The target was a YbhB/YbcL family Raf kinase inhibitor-like protein.

Target sequence: MKLVSSAFEDTTPIPPEYTCDGNNINPPLSIQTAPPGTKSFTLIMSDPDAPGEIWIHWTMWNIPPDTSEIAAGISPKNASIPGTSNIARHAVEGTTSFNTKGYGGPCPPSGTHRYIFRLYALDIPLNIPLTSRVFQIEEAMRGHVLGDASLMGTYSK

Starting binder sequence: MEMSEFRRFLAEAKTLEELRALREEVKRKYPAFFKEGSPEKIADRMEEAFKEFGPEALAGWAKH

Computed backbone of the complex, before any changes:
């Protein structure tokens, strides 16, 4: 399984459009070669370079198993980007470290931070509260991960 | 005005009324900063977090 973007290569800068310096919307993502038996995907975006604990920028679970594309700008829900997909009807966005639901783009105060998009292929859909945070998501995935993939982008002011 | 400075300024608010007043003050002082639309959407998200979780909800918004 691979996770890629048409907007940036792994280990390269995230375009400003997908950061606080632009439209603060999610970049386009492509899922390649899901494991057989995948029943759902979970996506977690994090900043491991944040001061203190790891900062969670985006969570989404119950992404349909037939998903190949996560369109740019499907998140946050109030983004003005047309073309709402099957993801928007079925997937659930959790509460991030910003204390909001949906994508929060890179906004480092100084230096270059790494932003990791991690995709999990699961053998079940998750049945957890809509207010779940990363801890509840990770607990619910335990024992159900068929595979995972990562895409890393950088951002600096 | 920079986005991290804007977020830091709004994160000082102790009430929703204060948050909205600070938002309007920045919009008045720095209208070009609001022209691209991103600050309006960010302020909307900060109000959402404040409404649900209170003033402490905005801690860290300027650092990530």
């Amino acid at each position: 399984m691979k996770l890629v973007s048409s907007a940036f290569e792994d280990t390269t800068p995230i375009p400003p459009e997908y950061t606080c310096d632009g439209n603060n919307i999610n970049p386009p993502l492509s899922i390649q070669t899901a494991p057989p038996g995948t029943k759902s995907f979970t996506l977690i975006m994090s900043d491991p370079d944040a001061p203190g604990e790891i900062w969670i920028h985006w969570t989404m679970w119950n992404i349909p198993p037939d998903t190949s594309e996560i369109a740019a700008g499907i998140s946050p829900k109030n983004a003005s980007i047309p073309g709402t997909s099957n993801i928007a009807r079925h997937a659930v966005e959790g509460t991030t470290s910003f204390n909001t639901k949906g994508y929060g783009g890179p906004c480092p105060p100084s230096g270059t931070h790494r932003y990791i998009f991690r995709l999990y292929a699961l053998d079940i859909p998750l049945n957890i509260p809509l207010t779940s945070r990363v801890f509840q998501i990770e607990e619910a995935m335990r024992g159900h991960v068929l595979g995972d993939a990562s895409l890393m982008g950088t951002y600096s002011k | 005005m920079e986005m991290s400075e804007f977020r830091r300024f709004l994160a000082e608010a102790k009430t929703l009324e204060e948050l909205r007043a600070l938002r309007e003050e920045v919009k008045r002082k720095y209208p070009a900063f609001f022209k691209e639309g991103s600050p309006e959407k960010i302020a909307d998200r900060m109000e959402e977090a404040f409404k649900e979780f209170g003033p402490e909800a905005l801690a860290g918004w300027a650092k990530h």

All structures and changes in binding described here were computed, and none was measured.

## Design 1: R7N

R7N, in the binder's first helix, was expected to reduce affinity sharply relative to the starting design. The arginine had rested against target C107, and with asparagine the binder could not be placed reliably. The shorter side chain may have been unable to reach that surface. The starting design was retained.

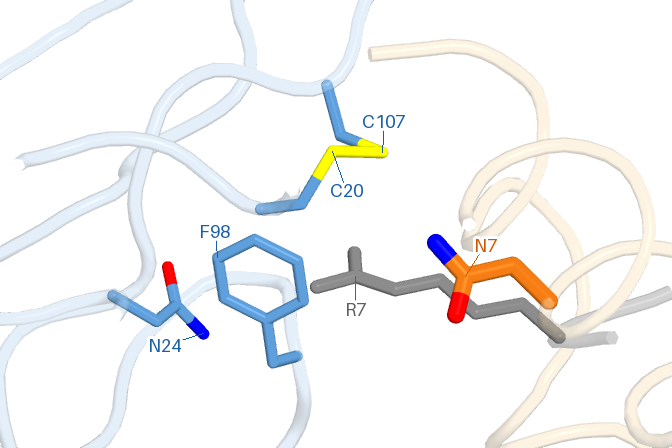
R7N near target C20, N24, F98 and C107, with the old side chain in gray, the new one in orange and target residues in blue. Throughout, dashed lines are the polar contacts of just the one model drawn; some don't hold up in repeat predictions, and the text doesn't count them.

## Design 2: R45M/H64A

Together, R45M and H64A were expected to enhance affinity, making this the best design so far. In the fourth helix, binder R45 had lain against target P76 and hydrogen-bonded to T100 and the backbone of K101 and Y103. Methionine gave up those bonds and only grazed that region.

At the binder's C-terminus, alanine kept the backbone hydrogen bonds to target H57, Y115 and C107. It also stayed against target W55 and exchanged contact with A50 for H57, suggesting that the histidine ring was dispensable. Binder S38 and K41 gained hydrogen bonds to the target backbone at C20 and N24, respectively, and binder K63 met target P51. Binder I42 and W61 lost their packing with target N24 and T100. Both mutations were carried forward, though neither could be credited alone.

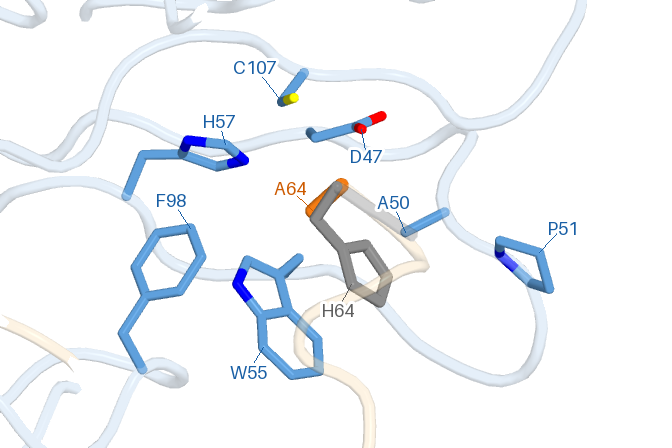
H64A among target D47, A50, P51, W55, H57, F98 and C107.

## Design 3: R7E/E48R

The charge reversals R7E/E48R were expected to reduce affinity greatly compared with the best design so far. Binder R7 had contacted target C107, and binder E48, in the fourth helix, had contacted target T100. No dependable model of the new complex emerged, so the loss could not be assigned to either mutation.

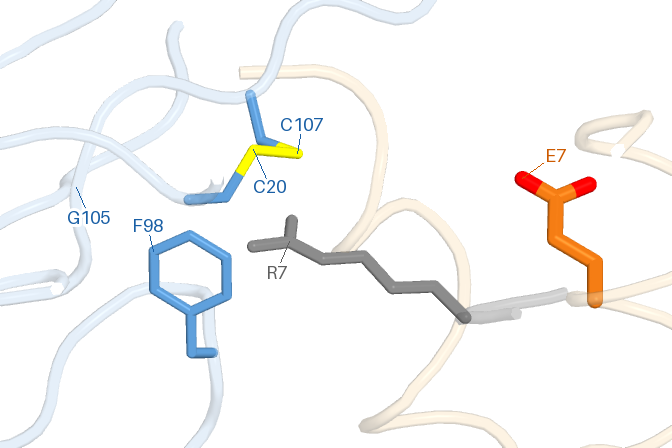
R7E laid onto the earlier design's pose, beside target C20, F98, G105 and C107.

## Design 4: E36Q

E36Q was expected to leave affinity essentially unchanged and was not kept. The glutamate, in a binder loop, had made no consistent contact with the target, and glutamine only brushed target G22 and N23. A charge this peripheral apparently mattered little.

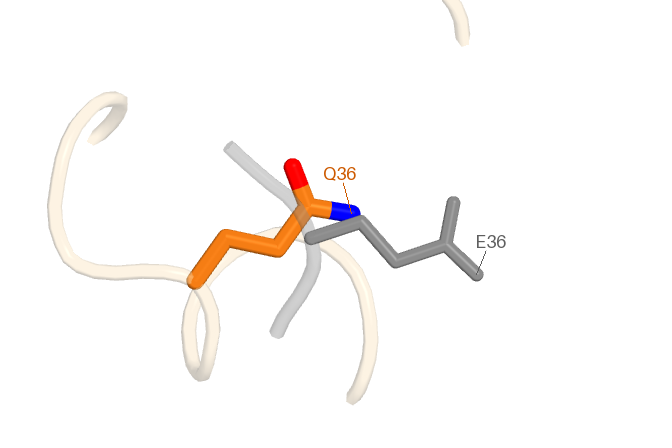
E36Q, with no target residue near enough to be drawn.

## Design 5: A64R

With A64R, the expected effect was to reduce affinity. Arginine formed a salt bridge with target D47, stayed against W55 and hydrogen-bonded to H57. However, the backbone hydrogen bonds that alanine had made to target H57, Y115 and C107 were gone. Accommodating the long side chain probably displaced the terminal backbone, at a cost the salt bridge did not repay. Alanine stayed.

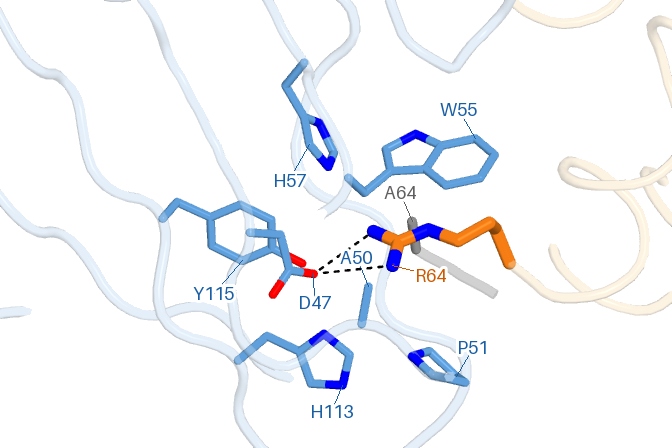
A64R with the old binder laid onto the new pose, among target D47, A50, P51, W55, H57, H113 and Y115.

## Design 6: I42V

I42V, which trimmed one carbon from a side chain in the fourth helix, was expected to reduce affinity. Isoleucine and valine each made only glancing contact with target N24, so the contacts did not explain the loss. Isoleucine was kept.

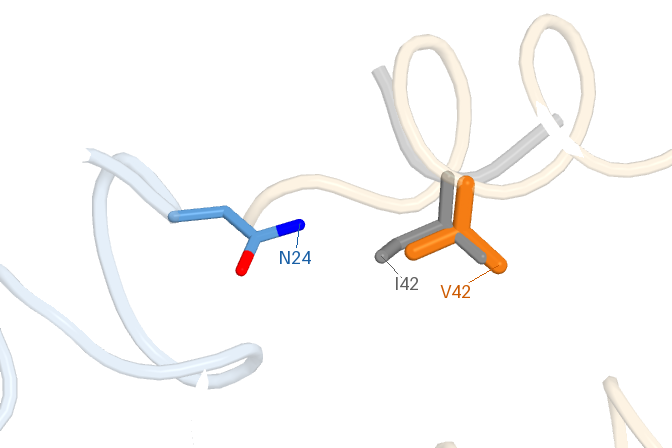
I42V beside target N24.

## Design 7: S4D/A64L

Combining S4D with A64L was expected to reduce affinity severely. Binder S4, in the first helix, had skimmed target P109, while binder A64 had tied the terminus to target H57, Y115 and C107. The variant's position on the target was uncertain. A branched leucine may have fitted the terminal site poorly, but the new negative charge at position 4 could also have contributed.

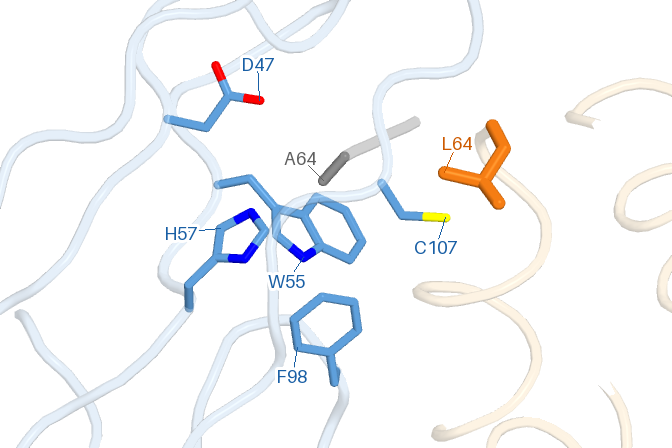
A64L laid onto the earlier design's pose, near target D47, W55, H57, F98 and C107.

## Design 8: S4V/A59I

For S4V/A59I, no appreciable change in affinity was expected. Binder V4 settled against target P109 and K157, whereas I59, in the binder's C-terminal loop, remained as marginal to target W55 as alanine had been. Binder K63 also gained contact with target W55 and a hydrogen bond to the backbone of target P51. The added contacts brought no predicted benefit, and neither mutation was carried forward.

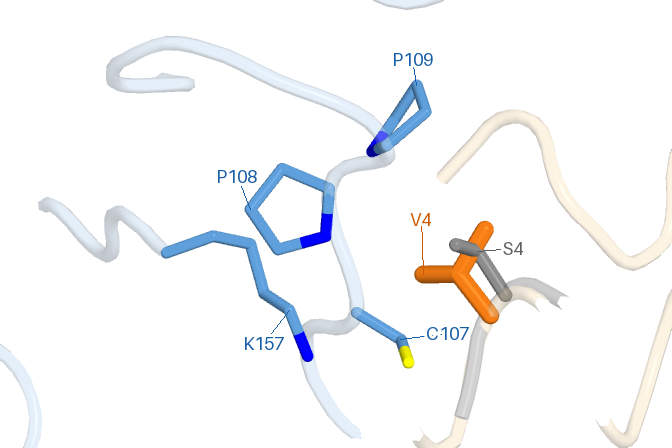
S4V near target C107, P108, P109 and K157.

## Design 9: A49Y/F53T

A49Y/F53T was expected to reduce affinity by a wide margin. Binder A49 and F53, a turn apart on the fourth helix, had both pressed against target N99. The mutations reversed their arrangement of small and large side chains, and no trustworthy binding geometry was found. Crowding by tyrosine and loss of the phenylalanine surface were both plausible causes.

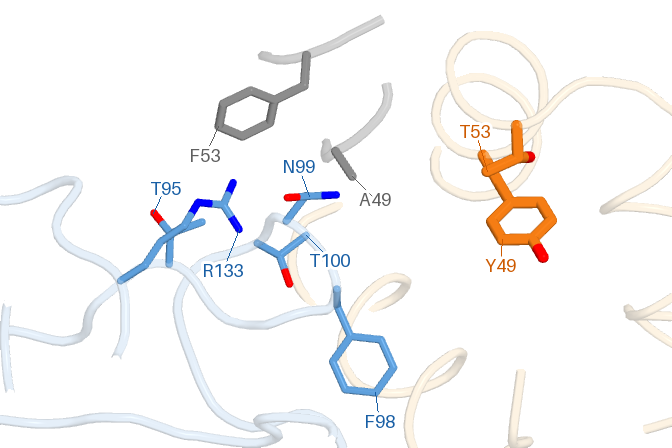
A49Y/F53T laid onto the earlier design's pose, with target T95, F98, N99, T100 and R133.

## Design 10: M3R/A64H

The pair M3R/A64H was expected to reduce affinity steeply. In the first helix, binder M3 had covered target C20 and C107, and binder A64 had sat against target W55 and H57. The new contacts could not be established. Because the starting design had accommodated histidine at position 64, suspicion fell more on placing a charged arginine against the cysteines, although M3R was not tested alone.

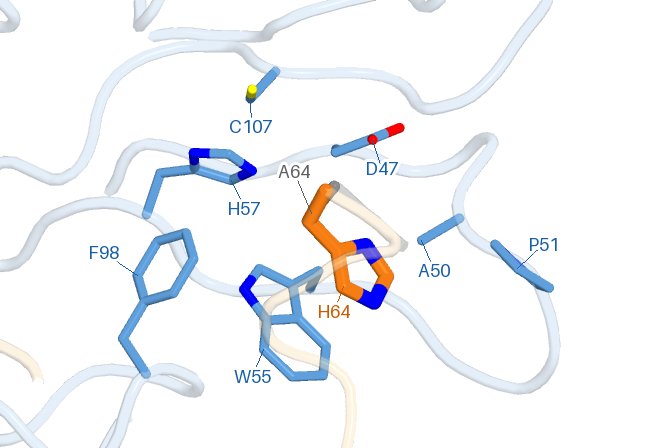
A64H among target D47, A50, P51, W55, H57, F98 and C107.

## Design 11: F53E/K63S

F53E/K63S was expected to reduce affinity and was set aside. Binder E53 kept the contact with target N99 and added a salt bridge to R133, while binder S63 touched target P51 as lysine had. Next to it, binder A64 lost its packing against target H57. The salt bridge may have been a poor substitute for an aromatic ring, or shortening residue 63 may have loosened the terminus.

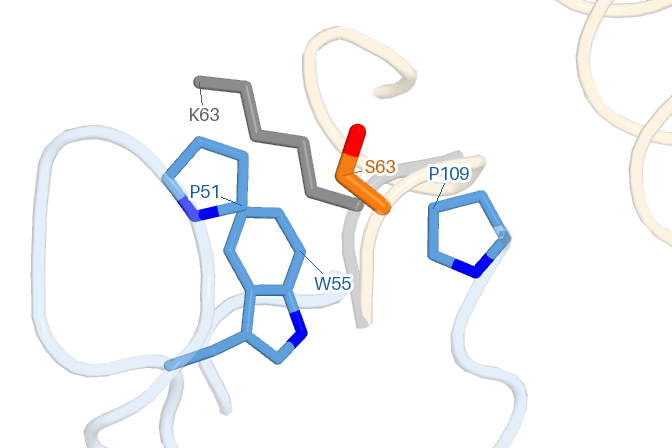
K63S beside target P51, W55 and P109.

## Design 12: A49M

On its own, A49M was expected to reduce affinity drastically. The alanine had sat directly against target N99, and the methionine variant had no reliable placement. Taken with A49Y/F53T, this suggested that the helix approached the target too closely here to admit a large side chain.

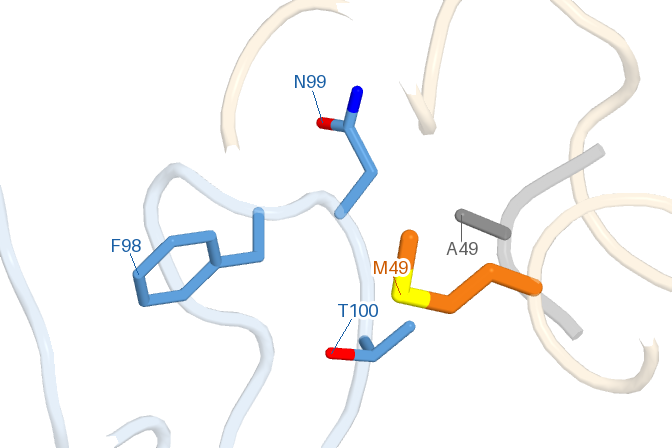
A49M near target F98, N99 and T100.

## Design 13: A64E

Introducing A64E at the C-terminus was expected to reduce affinity greatly. Alanine had fitted against target W55 and H57 with its backbone hydrogen-bonded, but the complex with glutamate was too uncertain to interpret. Extra length and a negative charge near target D47 were possible reasons.

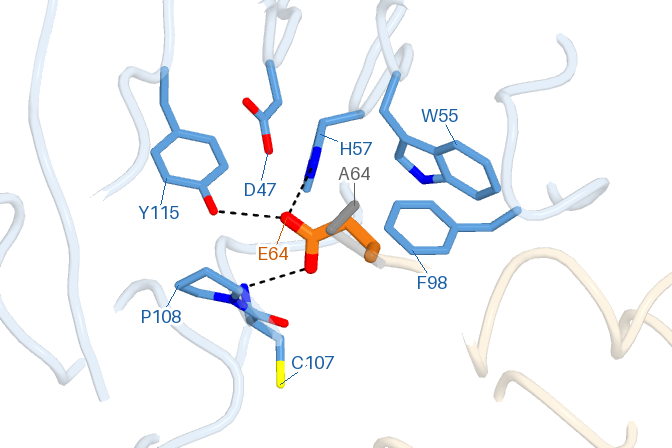
A64E among target D47, W55, H57, F98, C107, P108 and Y115.

## Design 14: R7W

R7W was expected to reduce affinity sharply. Tryptophan lay against target C107, as arginine had, but binder A64 lost both its packing and its backbone hydrogen bond with target H57 and met target F98 instead. Since binder residues 7 and 64 both contacted target C107, the bulky double ring may have disturbed the seating of the terminus.

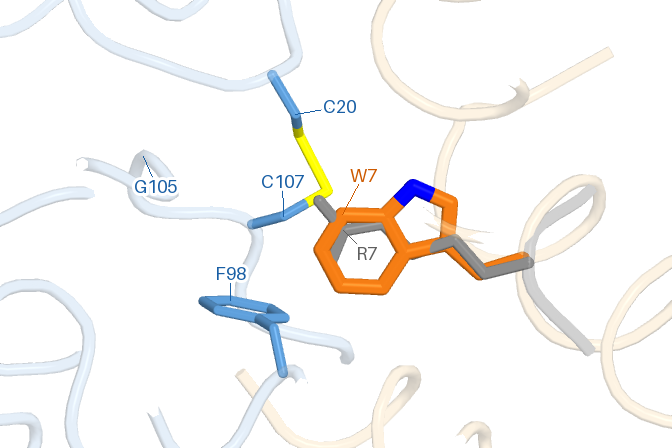
R7W beside target C20, F98, G105 and C107.

## Design 15: R7Y/S38V

R7Y/S38V was expected to enhance affinity and became the best design so far. Tyrosine preserved the contact with target C107, perhaps offering enough reach without the width of tryptophan. In the fourth helix, binder S38 had hydrogen-bonded to the backbone of target C20 and G22, whereas valine rested against target N23.

Binder M45 gained packing with target T100, while binder K41 lost its bond to target N24 and binder A64 lost its packing with target H57. Nonpolar contact may have outweighed hydrogen bonds that water could readily replace. Both mutations were kept, with their separate contributions unknown.

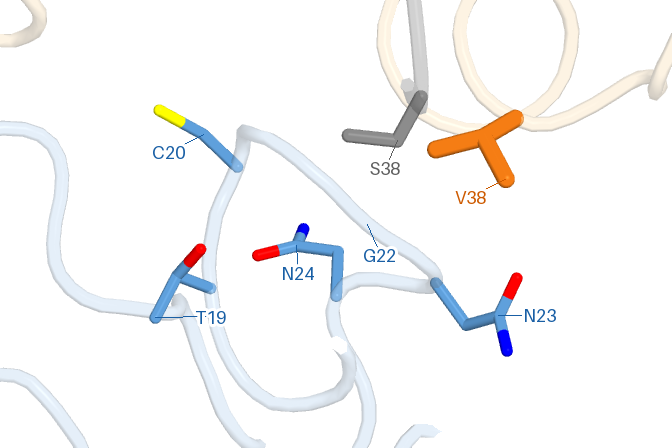
S38V near target T19, C20, G22, N23 and N24.

## Design 16: K63R

Affinity was expected to stay about the same with K63R. Lysine and arginine both leaned on target P51, consistent with one long, positively charged side chain standing in for another. Lysine was retained.

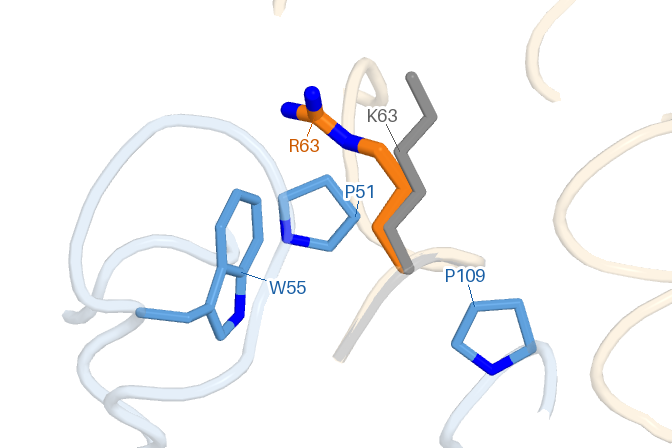
K63R beside target P51, W55 and P109.

## Design 17: S4N

S4N was expected to enhance affinity and was adopted. Serine had only just reached target C107 and K157, whereas the longer asparagine made firmer contact with K157. Binder M45 also gained contact with target P76. Valine had reached K157 in S4V/A59I without a predicted gain, so asparagine's polar amide may have suited this spot better, although the designs also differed elsewhere.

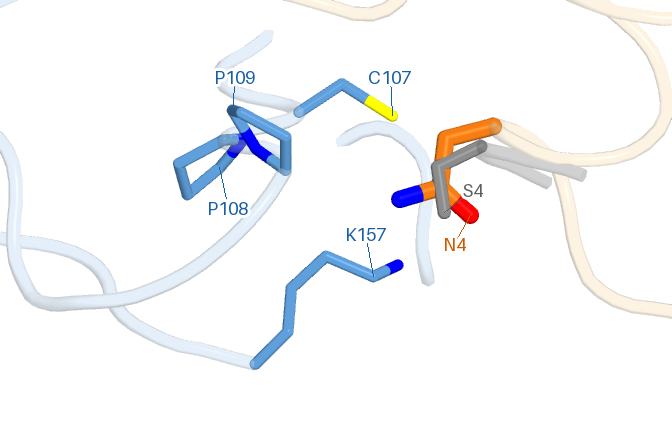
S4N near target C107, P108, P109 and K157.

## The best design and the target's preferences

The best design overall carried S4N/R7Y/S38V/R45M/H64A. Together these mutations were expected to enhance affinity greatly over the starting design, and the interface was modelled with confidence.

Final binder sequence: MEMNEFYRFLAEAKTLEELRALREEVKRKYPAFFKEGVPEKIADMMEEAFKEFGPEALAGWAKA

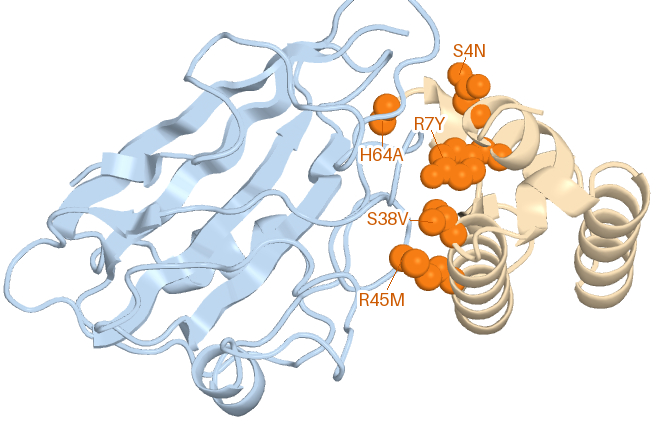
The whole final complex, with the target in pale blue, the binder in pale orange and side chains that differ from the start as orange spheres.

The predictions favored a small residue at binder position 64, lying against target W55 with its backbone bonded to H57, Y115 and C107. They also favored alanine at position 49, with phenylalanine at 53, against target N99. Binder A57 and W61, which were never varied, added hydrogen bonds to target N99 and the F98 backbone.

In the first helix, the preferred combination was methionine at 3 and tyrosine at 7 over the target's cysteines, with asparagine at 4 beside target K157. Along the fourth helix it was nonpolar V38, I42 and M45, facing target N23, N24, P76 and T100. Of these, Y7, V38 and M45 each arrived with a second mutation. Position 63 accepted lysine or arginine, and position 36 glutamate or glutamine.

The predictions argued against bulk at binder position 49, long charged side chains at 64, asparagine or tryptophan at 7, and valine at 42. Both designs that gained a salt bridge, to target D47 or R133, had lower predicted affinity, so close fit and an intact set of terminal backbone hydrogen bonds appeared more valuable than added charge pairs.